Nanobody design against RNA polymerase subunit epsilon

The target is DNA-directed RNA polymerase subunit epsilon from Bacillaceae.

Target sequence: MVFKVYYQEDPKNVPVREHTQVIYVEGESEREVRDKIKDFPYNIEYVEAVTGAYYEYEKKNKEDFNVLELG

Starting nanobody, numbered sequentially along the chain: QVQLVESGGGLVQAGGSLRLSCAASGITSRILNSGWYRQAPGKERELVAGIYRFIPSTYYADSVKGRFTISRDNAKNTVYLQMNSLKPEDTAVYYCAALTFGPDESDYWGQGTQVTVSS

Co-folded model of the target and the binder:
């Protein structure tokens, strides 16, 4: 299952799309995904599951779509 | 869809205060973060203050730091900008903006509210 992780690298980032960054992480749950990235230097803003048509949309339309397999 | 409506603008003397409100409607559960921008005549729109929905973080431009405070009331789906110690240089149209998450994530903007600070 793929999770979309919204984050920023700097807690002073502005709340606009250009400063909110996204990665895609494989995991079986949100908790597992958060555990896999806990040592990344990220300030996690939000995590959501990406399935079905949403997954296909992201894969087709996101230039840097790349699912990270961690752990 | 998210719809944003600003209010609270007006004419105020230098040194005065105003409180802007940005009421959100529609699919407000998808708002990830919100911000206030301003645009003076002949200038580019600039970010003034920002607030995140799911983390306790705020942002202020250097020109307003210490004078402006952004806050949120989640029960009312409303973001506020408290503007104190206003200066003529703060004169601008103020816009609120929201970034959403999910498959239809987009940036949404209000129509703006005029703030005029007289000397």
């Amino acid at each position: 299952m793929v999770f979309k992780v919204y984050y920023q690298e700097d807690p002073k980032n502005v709340p606009v799309r250009e400063h909110t960054q996204v990665i895609y992480v494989e995991g079986e749950s949100e908790r597992e995904v958060r555990d896999k990235i806990k040592d990344f230097p990220y300030n996690i803003e939000y995590v959501e599951a990406v399935t079905g048509a949403y997954y296909e949309y992201e894969k087709k339309n996101k230039e840097d779509f790349n699912v990270l397999e961690l752990g | 869809q998210v719809q944003l409506v600003e209010s609270g603008g007006g004419l105020v003397q230098a040194g005065g205060s105003l409180r802007l409100s940005c009421a959100a409607s529609g699919i407000t559960s998808r708002i990830l973060n919100s911000g206030w921008y301003r645009q003076a005549p002949g200038k580019e729109r600039e970010l003034v203050a920002g607030i995140y929905r799911f983390i306790p973080s705020t942002y202020y431009a250097d020109s307003v730091k210490g004078r402006f405070t952004i806050s949120r009331d989640n029960a009312k789906n409303t973001v506020y900008l408290q503007m104190n110690s206003l200066k003529p240089e703060d004169t601008a149209v103020y816009y609120c903006a929201a970034l959403t998450f999910g498959p239809d994530e987009s940036d949404y903007w209000g129509q703006g509210t005029q703030v005029t600070v007289s000397s």

All structures and binding outcomes here are computed predictions, and none has been measured.

Trial 1. The binder carrying I55N in CDR2 and P103S in CDR3 is predicted to match the parent sequence in binding. Ser103 lies against target Tyr54 as proline does, and position 55 stays peripheral. Binder Glu105 loses bonds to target Tyr6 and Arg17 at no evident net cost. Neither edit is kept.

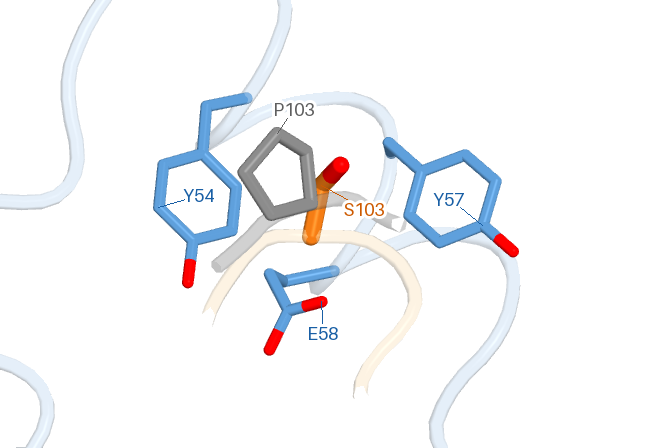
P103S near target Tyr54, Tyr57 and Glu58, with the old side chain gray, the new one orange and target residues blue. In every panel, a dashed line is a polar contact in that particular model; the description keeps to bonds found in a majority of the models.

Trial 2. In the L99G variant, modelled binding is about as strong as in the parent sequence. Removing this CDR3 side chain gives up packing against target Arg17, but binder Asn33 gains contact with target Val16, which may compensate. Leu99 stays.

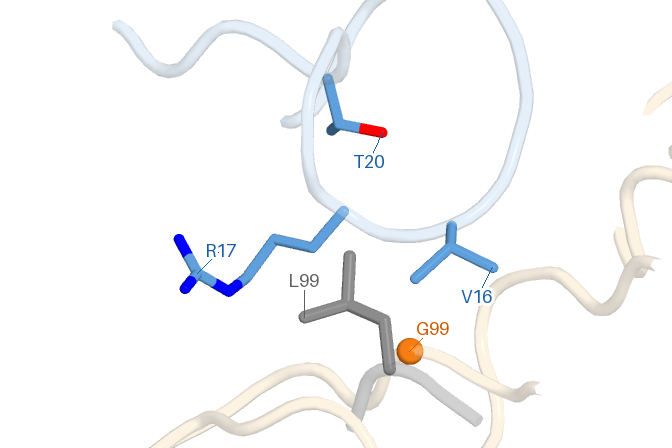
L99G with target Val16, Arg17 and Thr20.

Trial 3. The predicted consequence of L32F in CDR1 with F101L is preserved binding. Phe32 leaves target Tyr6 and Glu45 for Thr20, while Leu101 keeps phenylalanine's contacts with target Tyr6 and Tyr46, suggesting that a nonaromatic hydrophobe can serve there. The pair is not retained.

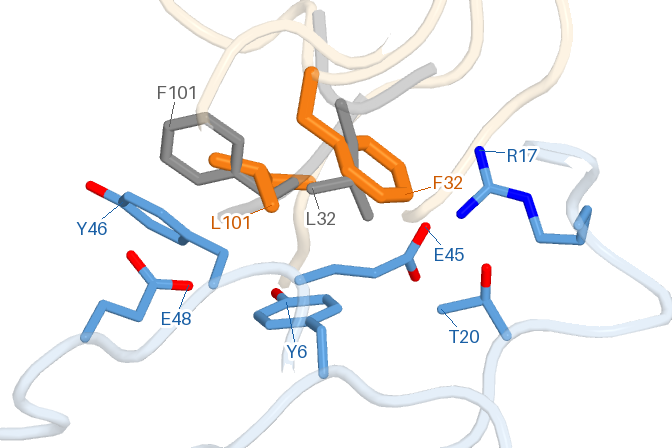
L32F and F101L with target Tyr6, Thr20, Glu45 and Tyr46.

Trial 4. With Y52L and S57W in CDR2, the binder is predicted to underperform the parent sequence. Tyr52 rests against target Gln8, Asn13, Pro15 and Glu45 and hydrogen-bonds to the backbone of Asn13 and Val14, whereas Ser57 has no lasting contact. The variant cannot be placed reliably. Leucine's lack of a ring and hydroxyl is a plausible cause, as is tryptophan's bulk. Both are dropped.

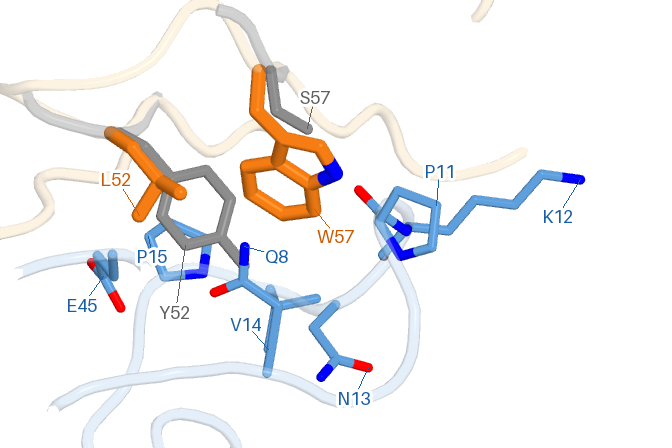
Y52L and S57W laid onto the earlier design's pose, near target Gln8, Asn13, Val14, Pro15 and Glu45.

Trial 5. In the P103W variant, the computed bond with the target is weaker than in the parent sequence. Pro103 sits against target Tyr54, and with tryptophan the binding geometry becomes uncertain. Since serine is tolerated in trial 1, excess size seems likelier than a strict need for proline. Pro103 stays.

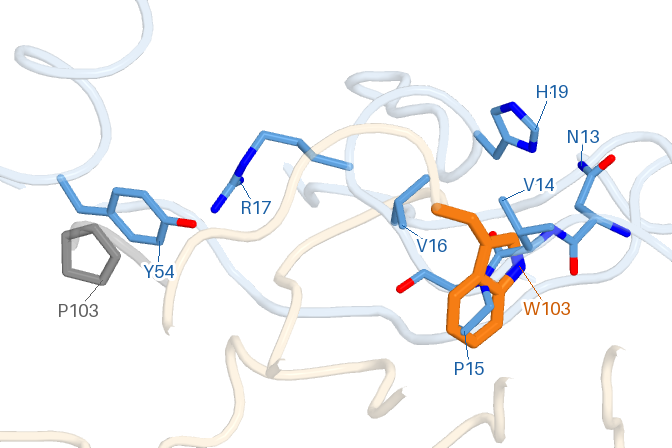
P103W laid onto the earlier design's pose, with target Val16, Arg17, His19 and Tyr54.

Trial 6. E105S with S106N in CDR3 strengthens predicted binding. Glu105's salt bridges to target Lys4, Arg17 and Lys62 disappear, as does Ser106's backbone hydrogen bond to Arg17, and neither replacement engages the target much. The pose shifts, and binder Asn33 and framework Tyr37 now hydrogen-bond to Arg17. Releasing that arginine may permit a better overall fit. This variant becomes the parent sequence.

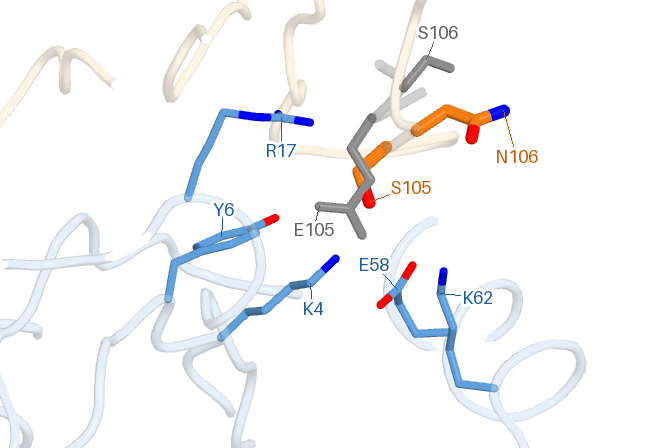
E105S and S106N with target Lys4, Tyr6, Arg17 and Lys62.

Trial 7. The binder bearing Y52R and G102K is expected to bind far less well than the parent sequence. In the parent's pose, Tyr52 lies along target Pro15 to Arg17, and Gly102's backbone hydrogen-bonds to target Tyr6 and Glu48. No dependable complex emerges. Long cationic side chains may disrupt either fit, and both edits are discarded.

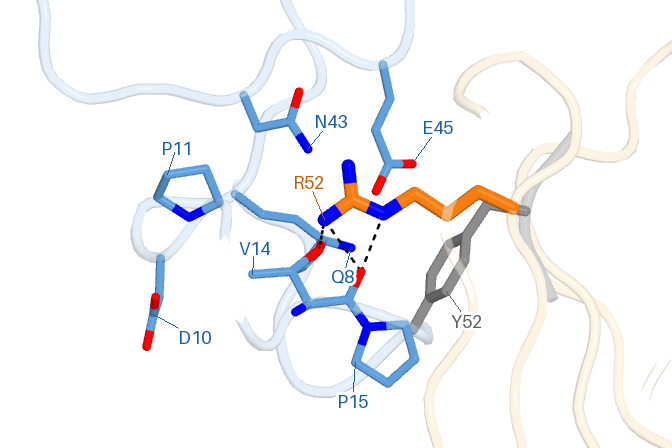
Y52R with target Gln8, Pro15, Asn43 and Glu45.

Trial 8. In the variant with Y59G in CDR2 and D104N in CDR3, modelled binding is stronger than in the parent sequence. Tyr59's packing against target Val14 and Val16 is lost, as is Asp104's hydrogen bond to target Tyr57. Binder Asn33 and Tyr37 move from Arg17 onto Val16, with Asn33 now bonding to Arg17's backbone. Removing the ring may let this target loop settle, although neither edit is tested alone. Both carry forward.

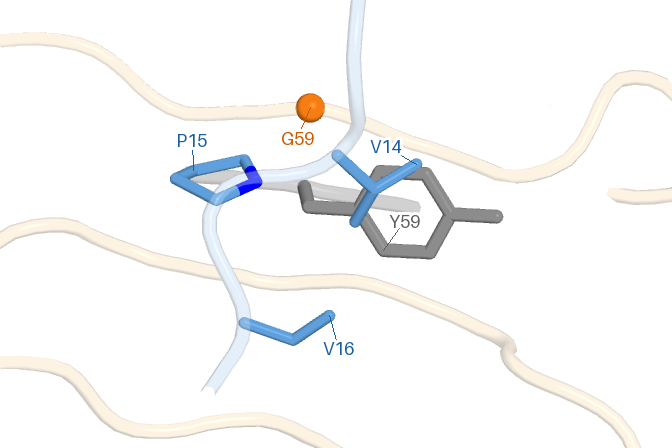
Y59G with target Val14, Pro15 and Val16.

Trial 9. The predicted consequence of G50V and I55Y in CDR2 is greatly weakened binding. Gly50 just brushes the target's Val14 to Val16 loop, and Ile55 lies against target Asn43 and Glu45. Both replacements add bulk, and the variant has no well-defined placement, so crowding at either site is plausible. The parent sequence stands.

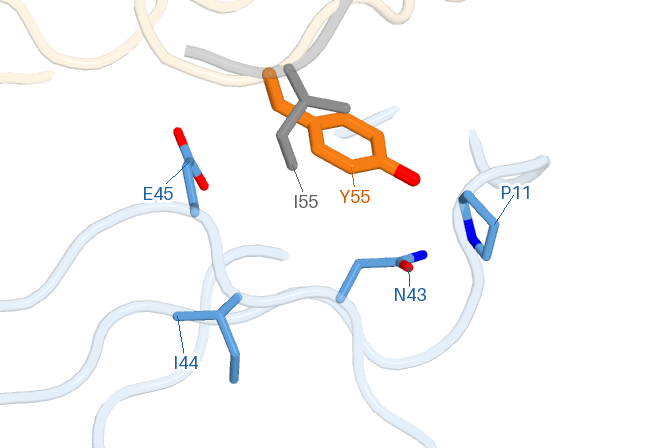
I55Y with target Asn43, Ile44 and Glu45.

Trial 10. Carrying F101I alone, the binder is predicted to fall far below the parent sequence. Phe101 nestles against target Tyr6 and Tyr46, but the isoleucine variant yields no trustworthy pose. Leucine is tolerated in trial 3, albeit in an earlier parent, so branching next to the backbone may matter more than losing the ring. The edit is rejected.

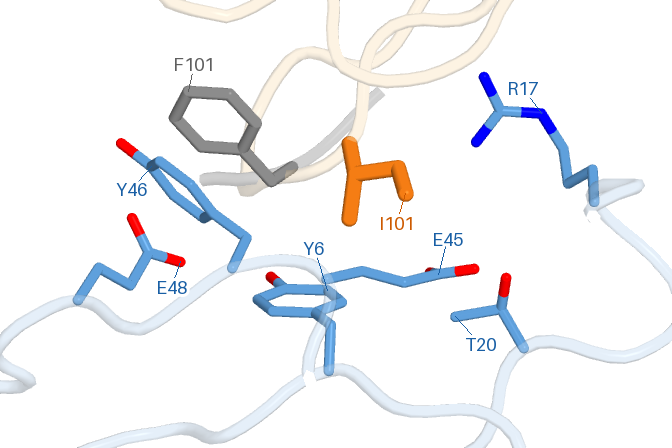
F101I with target Tyr6, Tyr46 and Glu48.

Trial 11. In the F101Y variant, the computed bond with the target is stronger than in the parent sequence. The ring keeps its contacts with target Tyr6 and Tyr46 and gains a hydrogen bond to Tyr46. Adding a hydroxyl while preserving the flat shape probably explains the gain, despite binder Leu32 losing touch with target Glu45. Tyr101 joins the parent sequence.

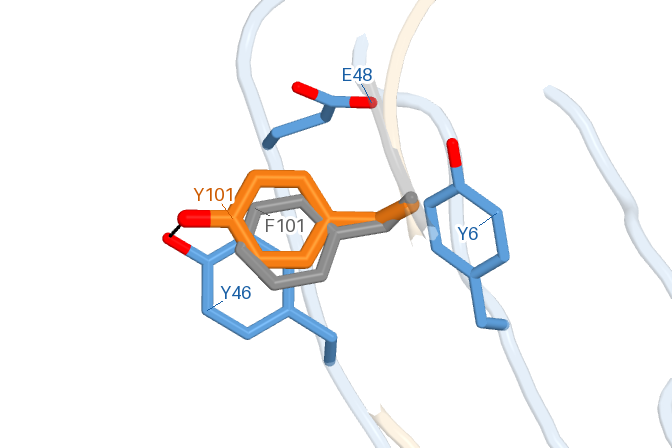
F101Y with target Tyr6, Tyr46 and Glu48.

Trial 12. L32F with N33V sharply weakens predicted binding. Leu32 contacts target Tyr6 and Tyr46, while Asn33 hydrogen-bonds to target Thr20, Glu45 and the Arg17 backbone. The variant cannot be docked with confidence. Valine has no polar side-chain group and Phe32 is tolerated in trial 3, making N33V the likelier cause, though unproven. Neither is kept.

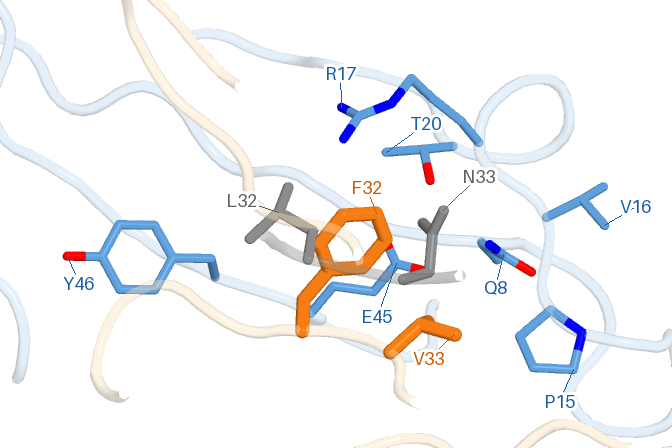
N33V and L32F with target Arg17, Thr20, Glu45 and Tyr46.

Trial 13. The binder with F54G and I55A in CDR2 is predicted to trail the parent sequence by a wide margin. Phe54 covers target Tyr46, and Ile55 covers Asn43 and Glu45. Truncating both leaves the pose unresolved, probably because too little surface remains against this target strand. Both original residues stay.

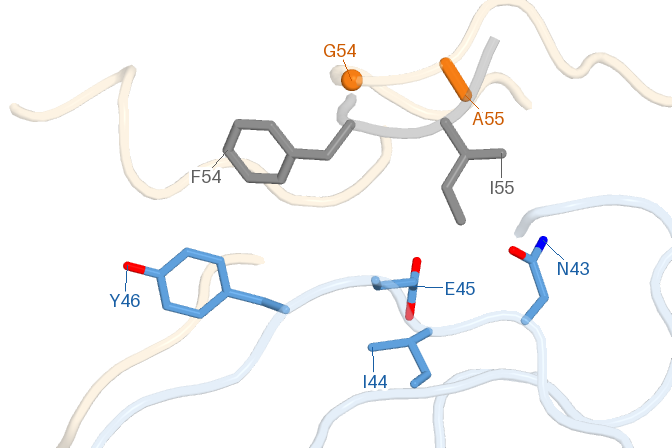
I55A and F54G with target Asn43, Glu45 and Tyr46.

Trial 14. In the G50T variant, modelled binding is much weaker than in the parent sequence. Glycine only grazes the target's Val14 to Val16 loop, whereas threonine contacts Arg17. Binder Asn33 and Tyr37 switch from Val16 back to Arg17, and Asn33 loses its bond to that residue's backbone. Even a small side chain appears to displace the loop, so Gly50 is retained.

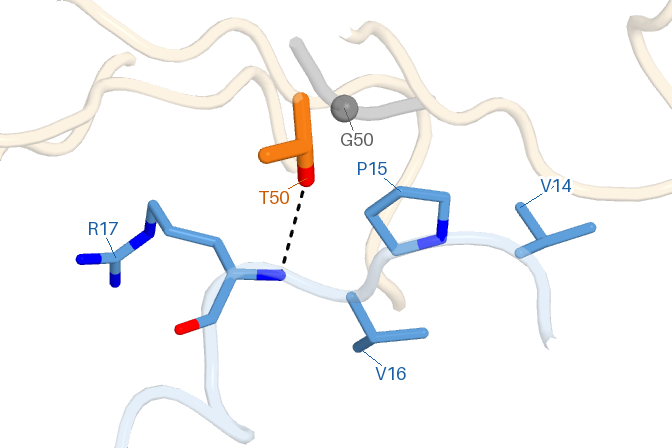
G50T with target Val14, Pro15, Val16 and Arg17.

Trial 15. The expected consequence of N33Q with G50L is a large loss of binding, with no credible pose. Glutamine keeps the amide but may overreach Asn33's target partners, Arg17, Thr20 and Glu45. Leucine fills the space beside the target's Val14 to Val16 loop, which trial 14 suggests could be enough by itself. Both are dropped.

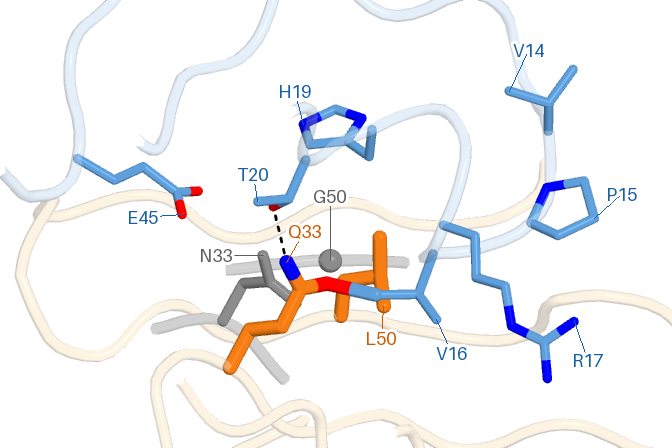
N33Q and G50L with target Val16, Arg17, Thr20 and Glu45.

Trial 16. Bearing N33T and I55L, the binder is predicted to underperform the parent sequence badly. Leu55 keeps isoleucine's contacts with target Asn43 and Glu45. Thr33 still bonds to Glu45 but not to Thr20 or the Arg17 backbone, and binder Tyr37 and Leu47 lose target Val16 and Val14, respectively. This points toward position 33 without isolating it. The parent sequence is unchanged.

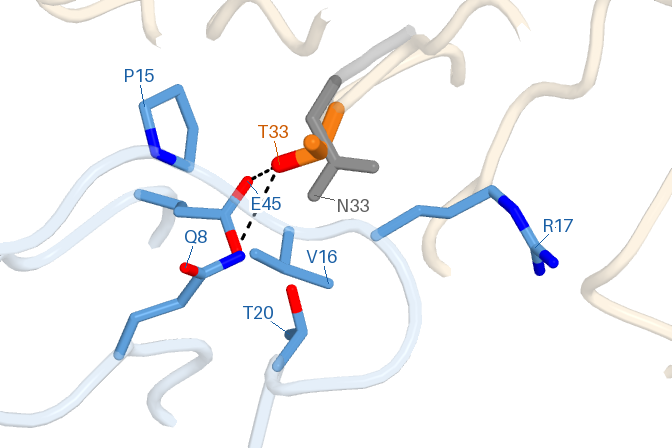
N33T with target Pro15, Arg17, Thr20 and Glu45.

Trial 17. In the variant with I55L and the CDR3 edit D107W, computed binding is far weaker than in the parent sequence, and the pose is unreliable. Tryptophan cannot reproduce Asp107's salt bridge to target Arg17. However, Leu55, which replaces the isoleucine against target Asn43 and Glu45, also appears in trial 16 and may share the blame. Neither is adopted.

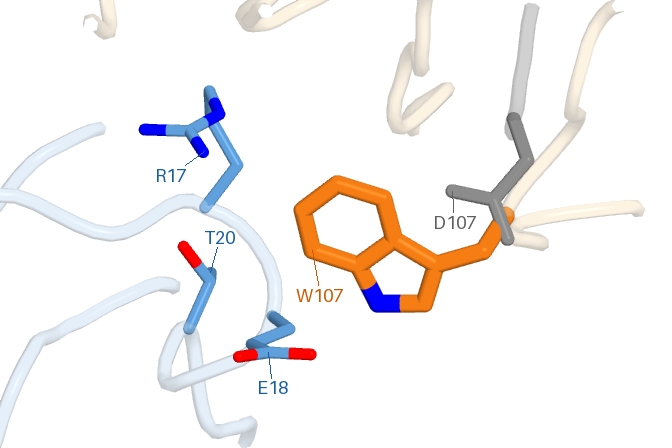
D107W with target Arg17, Glu18 and Thr20.

Trial 18. Y52N with P103E weakens predicted binding. In this parent, Tyr52 hydrogen-bonds to target Gln8 and Asn43 and also touches Pro15 and Glu45, whereas the shorter Asn52 reaches only Glu45. Glu103 keeps proline's contact with target Tyr54, so the lost ring is the more apparent cause, though the added charge may contribute. Both are discarded.

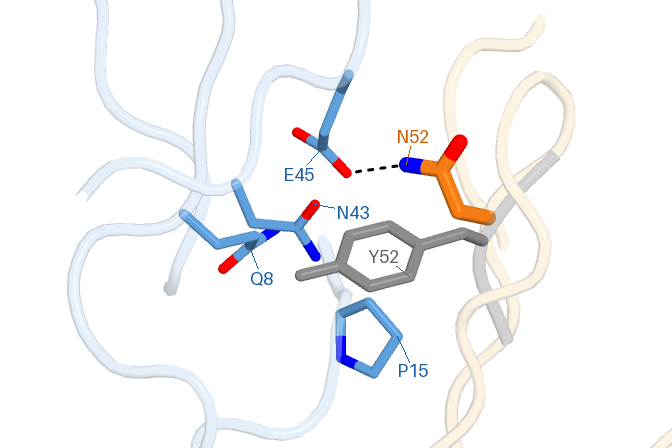
Y52N with target Gln8, Pro15, Asn43 and Glu45.

The best design comes from trial 11 and carries Y59G, F101Y, D104N, E105S and S106N. It has a confidently modelled interface and is predicted to bind far better than the starting nanobody.

Final sequence: QVQLVESGGGLVQAGGSLRLSCAASGITSRILNSGWYRQAPGKERELVAGIYRFIPSTGYADSVKGRFTISRDNAKNTVYLQMNSLKPEDTAVYYCAALTYGPNSNDYWGQGTQVTVSS

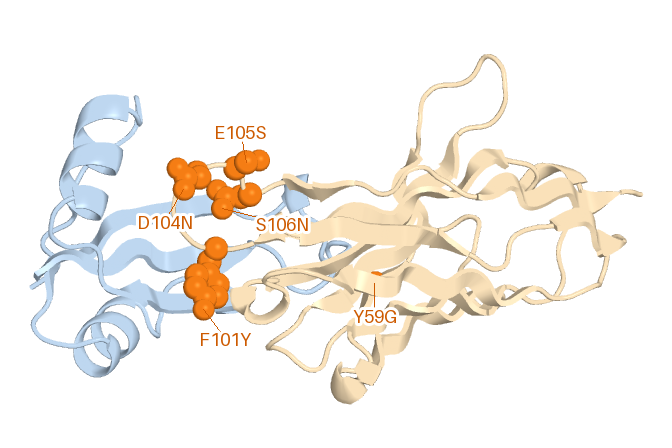
The whole final complex, with the target pale blue, the binder pale orange and side chains that differ from the start as orange spheres.

The predictions favor a binder that covers the target's Tyr6 and Tyr46 while leaving room for its Val14 to Arg17 loop. Against those tyrosines they favor a ring with a hydroxyl at binder position 101, flanked by hydrophobic Leu32 and Phe54. Binder Gly102 bonds through its backbone to target Tyr6 and Glu48, and a compact residue at 103 meets target Tyr54.

Along the loop, the predictions favor glycine at binder position 50, with framework Tyr37 and Leu47 against target Val16 and a short amide, Asn33, bonding to target Thr20, Glu45 and the Arg17 backbone. Binder Tyr52 and Ile55 cover target Asn43 and Glu45, and acidic Asp107 pairs with target Arg17. Support for positions 33, 52, 54, 55, 102 and 107 rests on contacts and paired edits, so it is less certain.

The clearest things to avoid in the binder are an added side chain at 50, isoleucine at 101 and tryptophan at 103. Not every contact needs preserving: the paired edits that remove Glu105's salt bridges and Tyr59's packing each improve predicted binding.